Interviewer: The target is an MBL fold metallo-hydrolase, possibly just one domain of it: MKFKILNIDVQHYKPRNRTIGVIWLANDENIFIDSGLNQMTLRNTFDDIRELTPKEKKAIQEIIKDNLQIIEF

The starting design is an antibody Fv, with a heavy chain (HC) and a light chain (LC): VH: EVQLLESGGGLVQPGGSLRLSCAASGFTFSDYSMAWVRQAPGKGLEWVSLLSRDESKTYYADSVKGRFTISRDNSKNTLFLQMNRLRVEDTAVYFCVRVIRGGGTTFDLWGRGTLVTVSS VL: DIQMTQSPSTLSASVGDRVTMTCRASQTFVFFLAWYQQKPGKAPKLLIYQTNKLQSGIPSRFSGSGSGTEFTLTISSLQPDDVATYYCQQSYSGPTFGLGTKVEIK

Modelled complex:
């Protein structure tokens, strides 16, 4: 499956080693990410649609590497 | 100038109908989901309805389902709210709002509001 | 529906004070929280979106934080122009607002 990414708004919270944020997609969809919960959820305006597959999660993890904002205490 | 201008508010008896309009200007209206939020006099904010930019998805608060219909005409940059079977508890200022792009269901542009009073 | 509970209902502080107000959610979520300022007779104005992002044109003395069920809005140094009612709003699901915190100058 291909995601058309419009923008990446993801932060890495270094003391807890936790990545939280949103990848904004076309068609008013987004991927909500919380690594502390092992969660990458495809969403629309009001609803969770589905969890990403393992393949999709790996692909998104690679994309995040280059776009991560690091936050320290 | 980026703005939203509501019209169509007024005094109506319980059981009556009103149609609100919201004229958008200064931005590409068809790129945005739009919504209505209301505020009863002296009270807090309550979301009423949301319509996606392509009109494929409509959402209503439970308090208005079956009575209110949201619509838009992208060629005229206009959002509408048809309100039927009005009740006294629908009395409020109704705000036309733009849903922020890329921020969840957050409202980054608000009209001035139009007052709807439902009273005998 | 996610219910939002704001505290305090009214907050009195002096010009220059650091002011913090709280919004609690009935369900756990992160990220999708907004804050609005409303002055009497006017429409609300977006201050903060995505929990901690400052909207364009909003003074940097406003900041937001939080996750899970507890979110805060902070005004680092209260100004007379900040006298208003502040509403939080969750944007994770069907949007719901808190009842507001009224900020006054003593």
């Amino acid at each position: 499956m291909k995601f058309k990414i419009l923008n990446i708004d993801v932060q890495h919270y270094k003391p807890r080693n936790r990545t939280i944020g949103v990848i904004w997609l076309a068609n008013d969809e987004n991927i909500f990410i919380d690594s502390g919960l092992n969660q990458m959820t495809l969403r629309n305006t009001f609803d969770d649609i589905r969890e990403l597959t393992p393949k999709e999660k790996k692909a998104i993890q690679e994309i995040i590497k280059d776009n991560l904002q690091i936050i320290e205490f | 100038e980026v703005q939203l201008l509501e019209s169509g508010g007024g005094l109506v008896q319980p059981g009556g109908s009103l149609r609100l309009s919201c004229a958008a200007s200064g931005f590409t209206f068809s790129d945005y989901s739009m919504a209505w939020v209301r505020q009863a006099p002296g009270k807090g904010l309550e979301w009423v309805s949301l319509l996606s930019r392509d009109e494929s998805k409509t959402y209503y608060a439970d308090s208005v389902k079956g009575r209110f219909t949201i619509s838009r005409d992208n060629s005229k940059n206009t959002l509408f709210l048809q309100m039927n079977r009005l009740r006294v508890e629908d009395t409020a200022v109704y705000f036309c709002v733009r849903v922020i792009r890329g921020g969840g269901t957050t409202f980054d542009l608000w009209g001035r509001g139009t007052l709807v009073t439902v009273s005998s | 529906d996610i219910q939002m509970t704001q505290s305090p209902s009214t907050l009195s502080a002096s010009v220059g004070d650091r002011v913090t107000m709280t919004c609690r959610a009935s369900q756990t979520f992160v990220f999708f929280l907004a804050w609005y300022q409303q002055k009497p007779g006017k429409a609300p104005k977006l201050l903060i979106y995505q929990t901690n992002k400052l909207q364009s044109g909003i003074p940097s003395r406003f900041s937001g934080s939080g996750s899970g069920t507890e979110f805060t809005l902070t005004i680092s140094s209260l100004q007379p122009d900040d006298v208003a009612t502040y509403y939080c709003q969750q944007s994770y699901s069907g949007p719901t607002f808190g009842l507001g915190t009224k900020v006054e100058i003593k």

How does it sit on the target?

Designer: It has no reliable placement. Every structure and effect here comes from computer prediction, not measurement. Numbering runs sequentially along each chain, and residues without HC or LC are the target's.

Interviewer: The first step is HC Y59V/T105N, in CDR-H2 and CDR-H3, where neither original residue has a definable contact. What happens?

Designer: It is a predicted loss. The antibody remains unplaced, so contacts offer no explanation, and the start stays the running best.

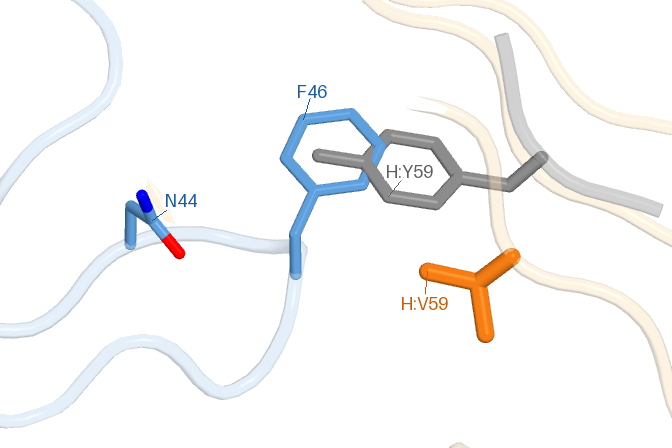
HC Y59V with target Asn44 and Phe46, showing the old side chain in gray, the new in orange and target residues in blue. Throughout, dashed lines are the polar contacts of just the one model drawn; the text counts only contacts that most of the models share.

Interviewer: What about HC S33R/I100L, in CDR-H1 and CDR-H3, again without known contacts?

Designer: That comes out ahead in the prediction and becomes the running best. HC Arg33 lies against Asp28 and forms a salt bridge, while HC Leu100 has no lasting contact. Pairing opposite charges plausibly anchors the antibody, though neither mutation is tested alone.

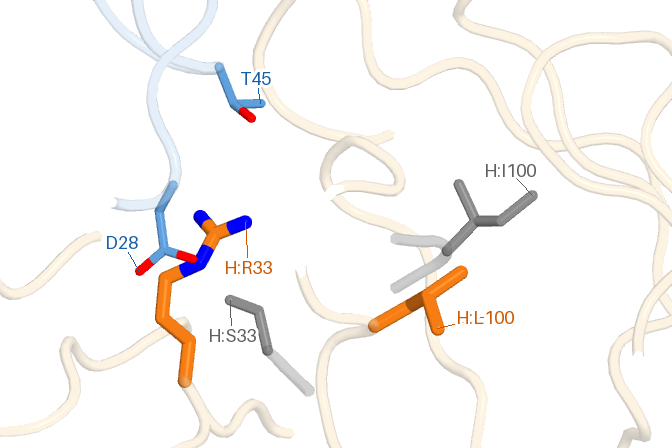
HC S33R/I100L with target Asp28 and Thr45.

Interviewer: Next is HC T105R with LC Q50T. HC Thr105 touches and hydrogen-bonds to Thr45, and LC Gln50, in CDR-L2, rests on Trp24.

Designer: The modelled interaction gets weaker, and the pose becomes uncertain. Arginine may be too long for the spot beside Thr45, or threonine too short to reach Trp24.

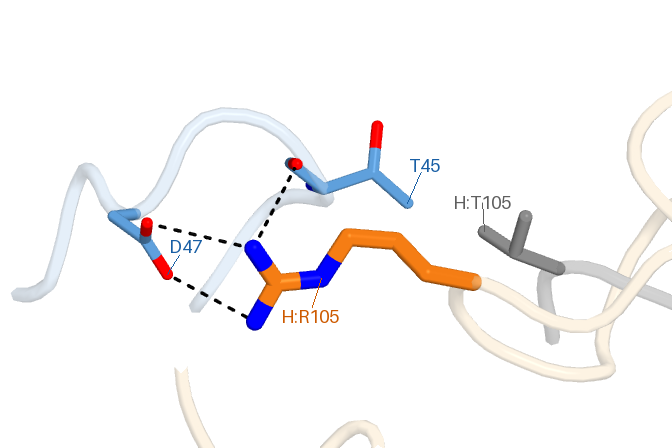
HC T105R with target Thr45 and Asp47.

Interviewer: And LC V30P/S93K? LC Val30, in CDR-L1, grazes Ile20, and LC Ser93, in CDR-L3, grazes Thr45.

Designer: This pair is predicted to bind worse. LC Pro30 settles against Phe32 and LC Lys93 just reaches Phe46. Those contacts don't explain the loss, and either mutation could be responsible.

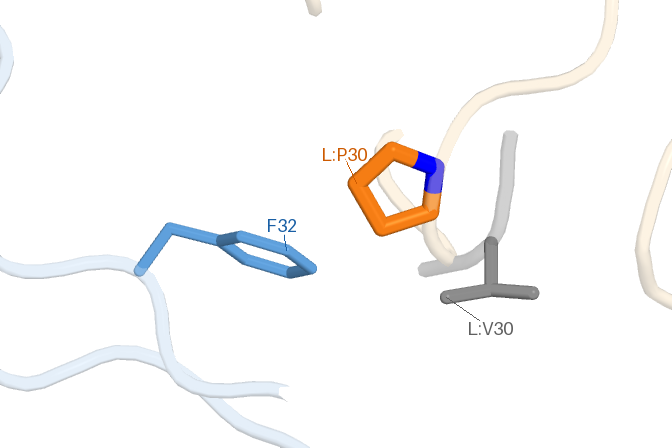
LC V30P with target Phe32, the old binder overlaid on the new pose.

Interviewer: Take HC G103S with LC P95V. HC Gly103 brushes Trp24, and LC Pro95, in CDR-L3, sits against Phe46.

Designer: A predicted gain, and both mutations join the running best. The new residues keep the same partners, but contacts appear elsewhere: backbone hydrogen bonds from HC Gly102 to Asp28 and LC Ser91 to Thr45, and packing of LC Phe31 on Trp24. Changing a glycine and a proline alters backbone freedom, so the loops may seat themselves better.

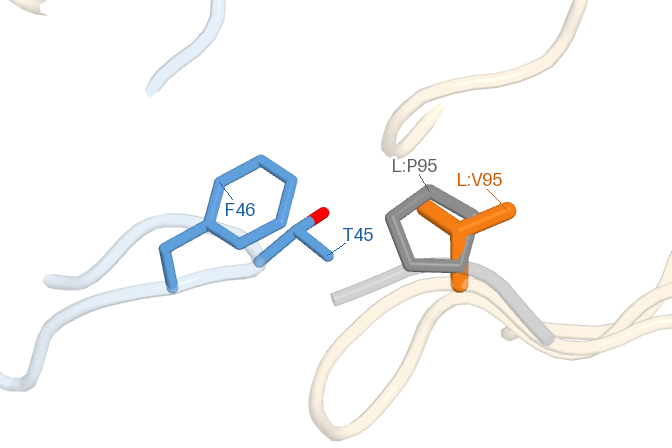
LC P95V with target Thr45 and Phe46.

Interviewer: How does HC G102V with LC K53F fare? HC Gly102 has that backbone bond to Asp28, and LC Lys53, in CDR-L2, forms a salt bridge with Asp9.

Designer: It falls behind in the prediction. HC Val102 only skims Leu6 and Trp24, and LC Phe53, lacking a charge, finds no stable partner. Hydrogen bonds from HC Arg53 to the Ala26 backbone and HC Tyr59 to Asp47 also go, as does LC Phe31's contact with Val10. The added grease apparently cannot repay the lost polar links.

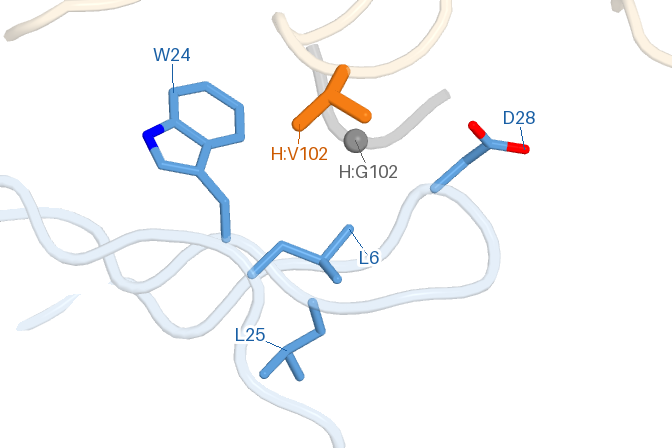
HC G102V with target Leu6, Trp24, Leu25 and Asp28.

Interviewer: Now HC Y59F with LC G94I. HC Tyr59 lies on Phe46 and hydrogen-bonds to Asp47, while LC Gly94 bonds to Thr45, backbone to backbone.

Designer: The predicted loss is large, with no dependable pose left. Phenylalanine lacks the hydroxyl for Asp47, and a branched isoleucine may distort the backbone facing Thr45. Either could be the cause.

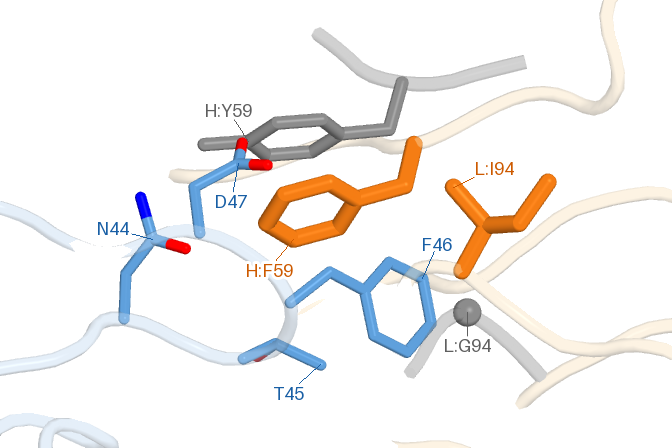
HC Y59F and LC G94I with target Asn44, Thr45, Phe46 and Asp47.

Interviewer: What of LC Y92E/S93Y? LC Tyr92 presses on Phe32 and Arg43, with a backbone hydrogen bond to the latter. LC Ser93 has only its light touch on Thr45.

Designer: That is predicted to be severely damaging, and the antibody loses its defined position. Glutamate might seem suited to Arg43, but it gives up the ring that covers Phe32. The bulkier tyrosine next door could also crowd the loop.

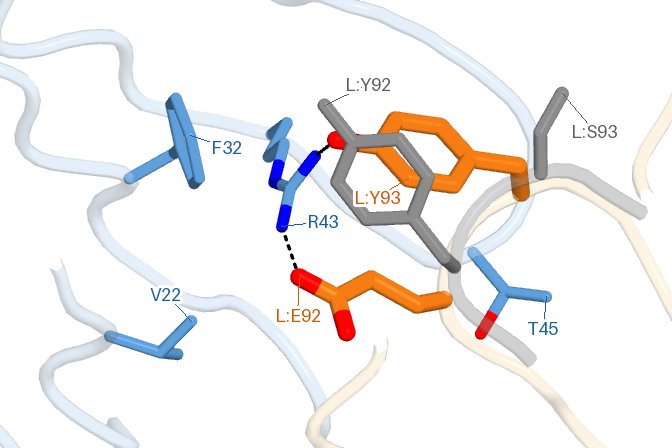
LC Y92E/S93Y with target Val22, Phe32, Arg43 and Thr45.

Interviewer: Consider HC R101K with LC F31I. HC Arg101 brushes Leu6 and Asp28. LC Phe31 spans Asp9, Val10, Gln11, Ile20, Gly21, Val22 and Trp24.

Designer: The modelled interaction weakens. HC Lys101 holds no contact, and LC Ile31 covers only Gly21 and Val22. LC Val30 picks up Phe32, but HC Tyr59, HC Gly102 and LC Ser91 lose their hydrogen bonds. Isoleucine probably cannot replace a broad ring across these strands.

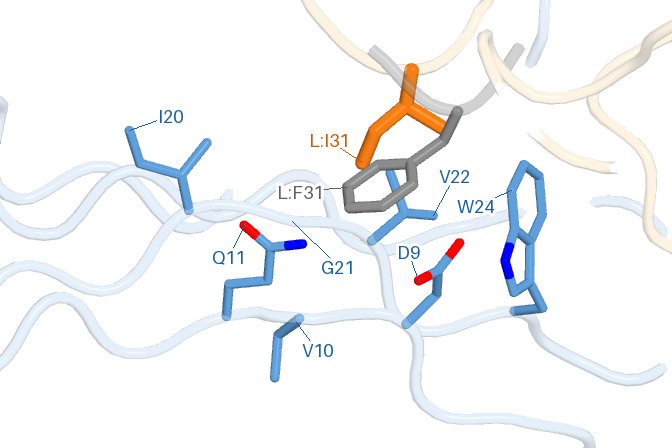
LC F31I with target Asp9 to Gln11, Ile20 to Val22 and Trp24.

Interviewer: And HC Y59L/R101T, replacing the tyrosine on Phe46 and Asp47 and the arginine skimming Leu6 and Asp28?

Designer: It comes out far behind in the prediction. HC Leu59 touches Phe46 and Asp47 without the hydrogen bond, and HC Thr101 grazes Asp28. HC Arg33 gains a bond to Thr45 and contact with Phe46, and HC Leu50 meets Thr45. Meanwhile HC Trp47 leaves Phe46, HC Arg53 releases Ala26 and LC Phe31 leaves Trp24. This suggests a shift into a poorer fit.

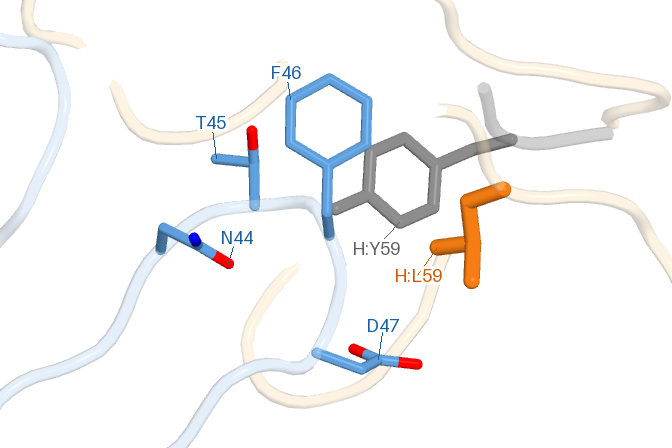
HC Y59L with target Asn44, Thr45, Phe46 and Asp47.

Interviewer: Then comes HC G102Y with LC V30I. The glycine's backbone bonds to Asp28, and the valine now rests on Gln11 and Ile20.

Designer: The prediction is for worse binding. HC Tyr102 lies on Leu6 and Trp24, and LC Ile30 on Ile20 and Phe32. However, Asp28 loses both that backbone bond and its bridge to HC Arg33, HC Tyr59 releases Asp47, and LC Phe31 leaves Val10. As with valine, a side chain at HC 102 seems to cost the Asp28 bond.

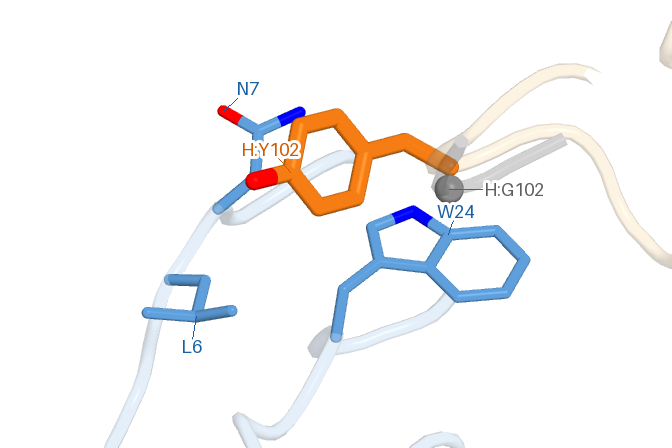
HC G102Y with target Leu6, Asn7 and Trp24, the old binder overlaid on the new pose.

Interviewer: What does HC Y59Q/R101K do? Again, the tyrosine holds Phe46 and Asp47, and the arginine lightly touches Leu6 and Asp28.

Designer: It brings a large predicted loss and no trustworthy pose. Glutamine can hydrogen-bond but has no ring for Phe46. Tyrosine may suit this spot because it offers both, although every replacement comes with another mutation.

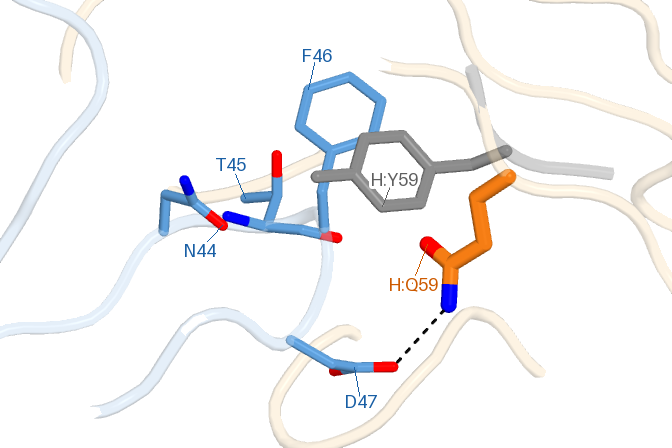
HC Y59Q with target Asn44, Thr45, Phe46 and Asp47.

Interviewer: How about HC R101Q/T105D, changing that same lightly engaged arginine and the threonine bonded to Thr45?

Designer: Together they are predicted to be damaging. HC Asp105 keeps the bond and packing with Thr45, while HC Gln101 makes no persistent contact. LC Val30 gains Phe32, but HC Arg53, HC Tyr59 and HC Gly102 lose hydrogen bonds. HC Arg101 may support the loop indirectly, or the added negative charge may sit badly near the target's aspartates.

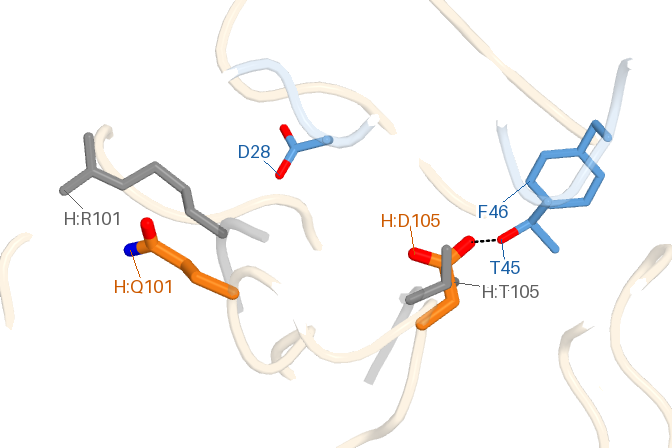
HC R101Q/T105D with target Asp28, Thr45 and Phe46.

Interviewer: Next, HC T105S with LC V30I. The threonine touches and bonds to Thr45, and the valine contacts Gln11 and Ile20.

Designer: The result is a predicted loss. HC Ser105 preserves both Thr45 interactions, and LC Ile30 keeps only Ile20. HC Tyr59 gains a bond to Asn44, but LC Ser91 loses its bond to Thr45 and LC Phe31 leaves Val10. Even these conservative changes may nudge the light chain out of place.

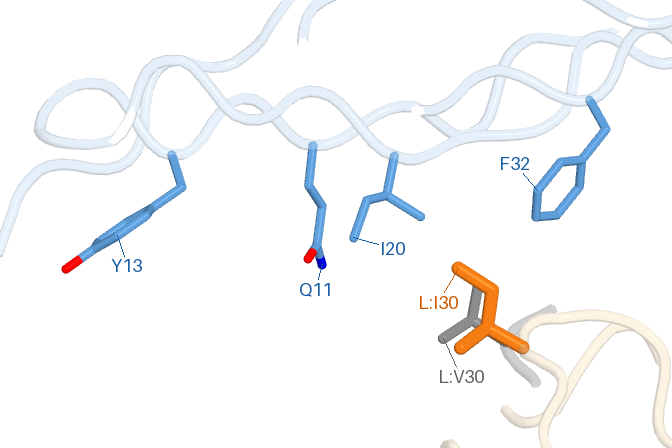
LC V30I with target Gln11, Tyr13, Ile20 and Phe32.

Interviewer: What about LC V30P/Y92F? The valine sits on Gln11 and Ile20, and the tyrosine on Phe32 and Arg43, its backbone bonded to Arg43.

Designer: The modelled interaction gets stronger, making this the running best. LC Phe92 retains all those interactions, so the hydroxyl looks dispensable, and LC Pro30 nestles against Ile20 and Phe32. Some packing goes: HC Thr105 on Thr45, and LC Phe31 on Val10 and Ile20. A more hydrophobic cover for Phe32 may explain the gain. Since LC V30P also features in a losing pair, its value may depend on the surrounding residues.

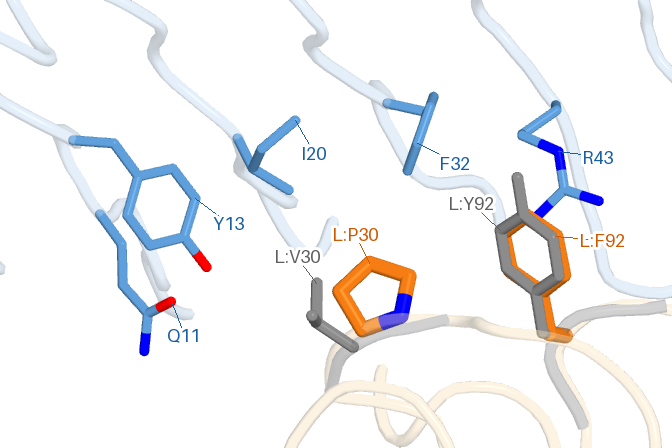
LC V30P/Y92F with target Gln11, Tyr13, Ile20, Phe32 and Arg43.

Interviewer: And HC K57I with LC F31R? HC Lys57, in CDR-H2, has no regular partner. LC Phe31 covers Asp9, Gln11, Gly21, Val22 and Trp24.

Designer: That is predicted to bind far worse. HC Ile57 also stays unengaged. LC Arg31 touches only Asp9, forming a salt bridge while LC Lys53 loses its own. HC Thr105 regains packing on Thr45, but LC Ser91 loses its bond there. The arginine seemingly just takes over an existing charge pair while surrendering the ring's wide coverage.

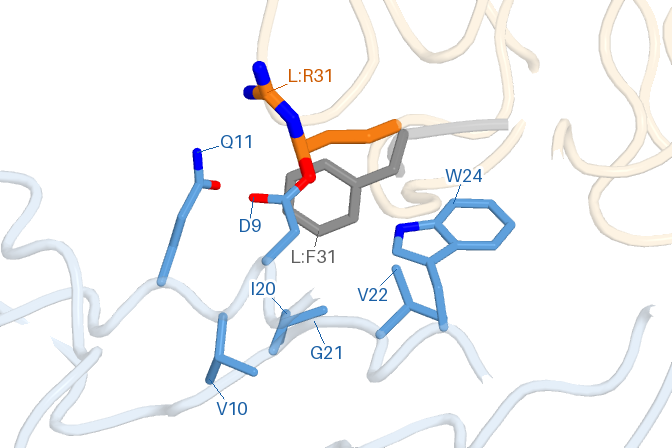
LC F31R with target Asp9 to Gln11, Ile20 to Val22 and Trp24.

Interviewer: Which design is best overall?

Designer: The one carrying HC S33R/I100L/G103S and LC V30P/Y92F/P95V. It comes out far ahead of the start in the prediction, with moderate confidence in its interface.

Its sequence is: VH: EVQLLESGGGLVQPGGSLRLSCAASGFTFSDYRMAWVRQAPGKGLEWVSLLSRDESKTYYADSVKGRFTISRDNSKNTLFLQMNRLRVEDTAVYFCVRVLRGSGTTFDLWGRGTLVTVSS VL: DIQMTQSPSTLSASVGDRVTMTCRASQTFPFFLAWYQQKPGKAPKLLIYQTNKLQSGIPSRFSGSGSGTEFTLTISSLQPDDVATYYCQQSFSGVTFGLGTKVEIK

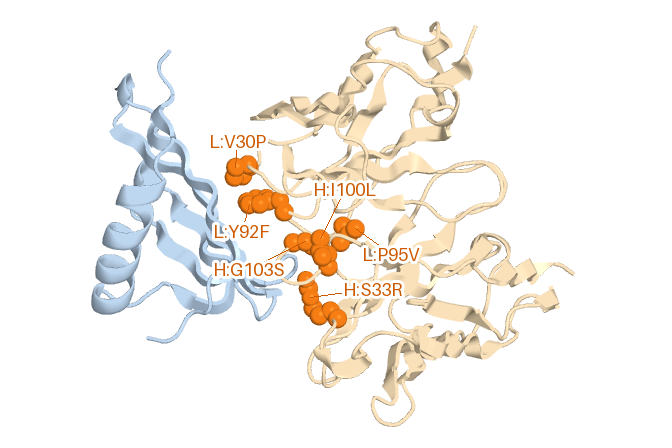
The final complex, with the target in pale blue, the binder in pale orange and side chains differing from the start as orange spheres.

Interviewer: So what does this target want from a binder?

Designer: The predictions favor positive charges facing its aspartates: HC Arg33 and HC Arg53 at Asp28, and LC Lys53 at Asp9. They favor rings across its strands, with LC Phe31 and LC Phe32 over Val22 and Trp24, and LC Phe92 joining LC Pro30 on target Phe32. LC Gln50 also rests on Trp24.

At the Thr45 and Phe46 loop, they favor HC Trp47, HC Leu50 and HC Tyr59 around Phe46, with the tyrosine's hydroxyl reaching Asp47. Thr45 takes hydrogen bonds from HC Thr105 and the backbones of LC Ser91 and LC Gly94.

Because the mutations come in pairs, individual blame remains an inference. Still, the predictions discourage removing the rings at LC 31 and LC 92, replacing HC Tyr59 or HC Arg101, and adding bulk at HC Gly102 or LC Gly94, whose backbones bond to the target.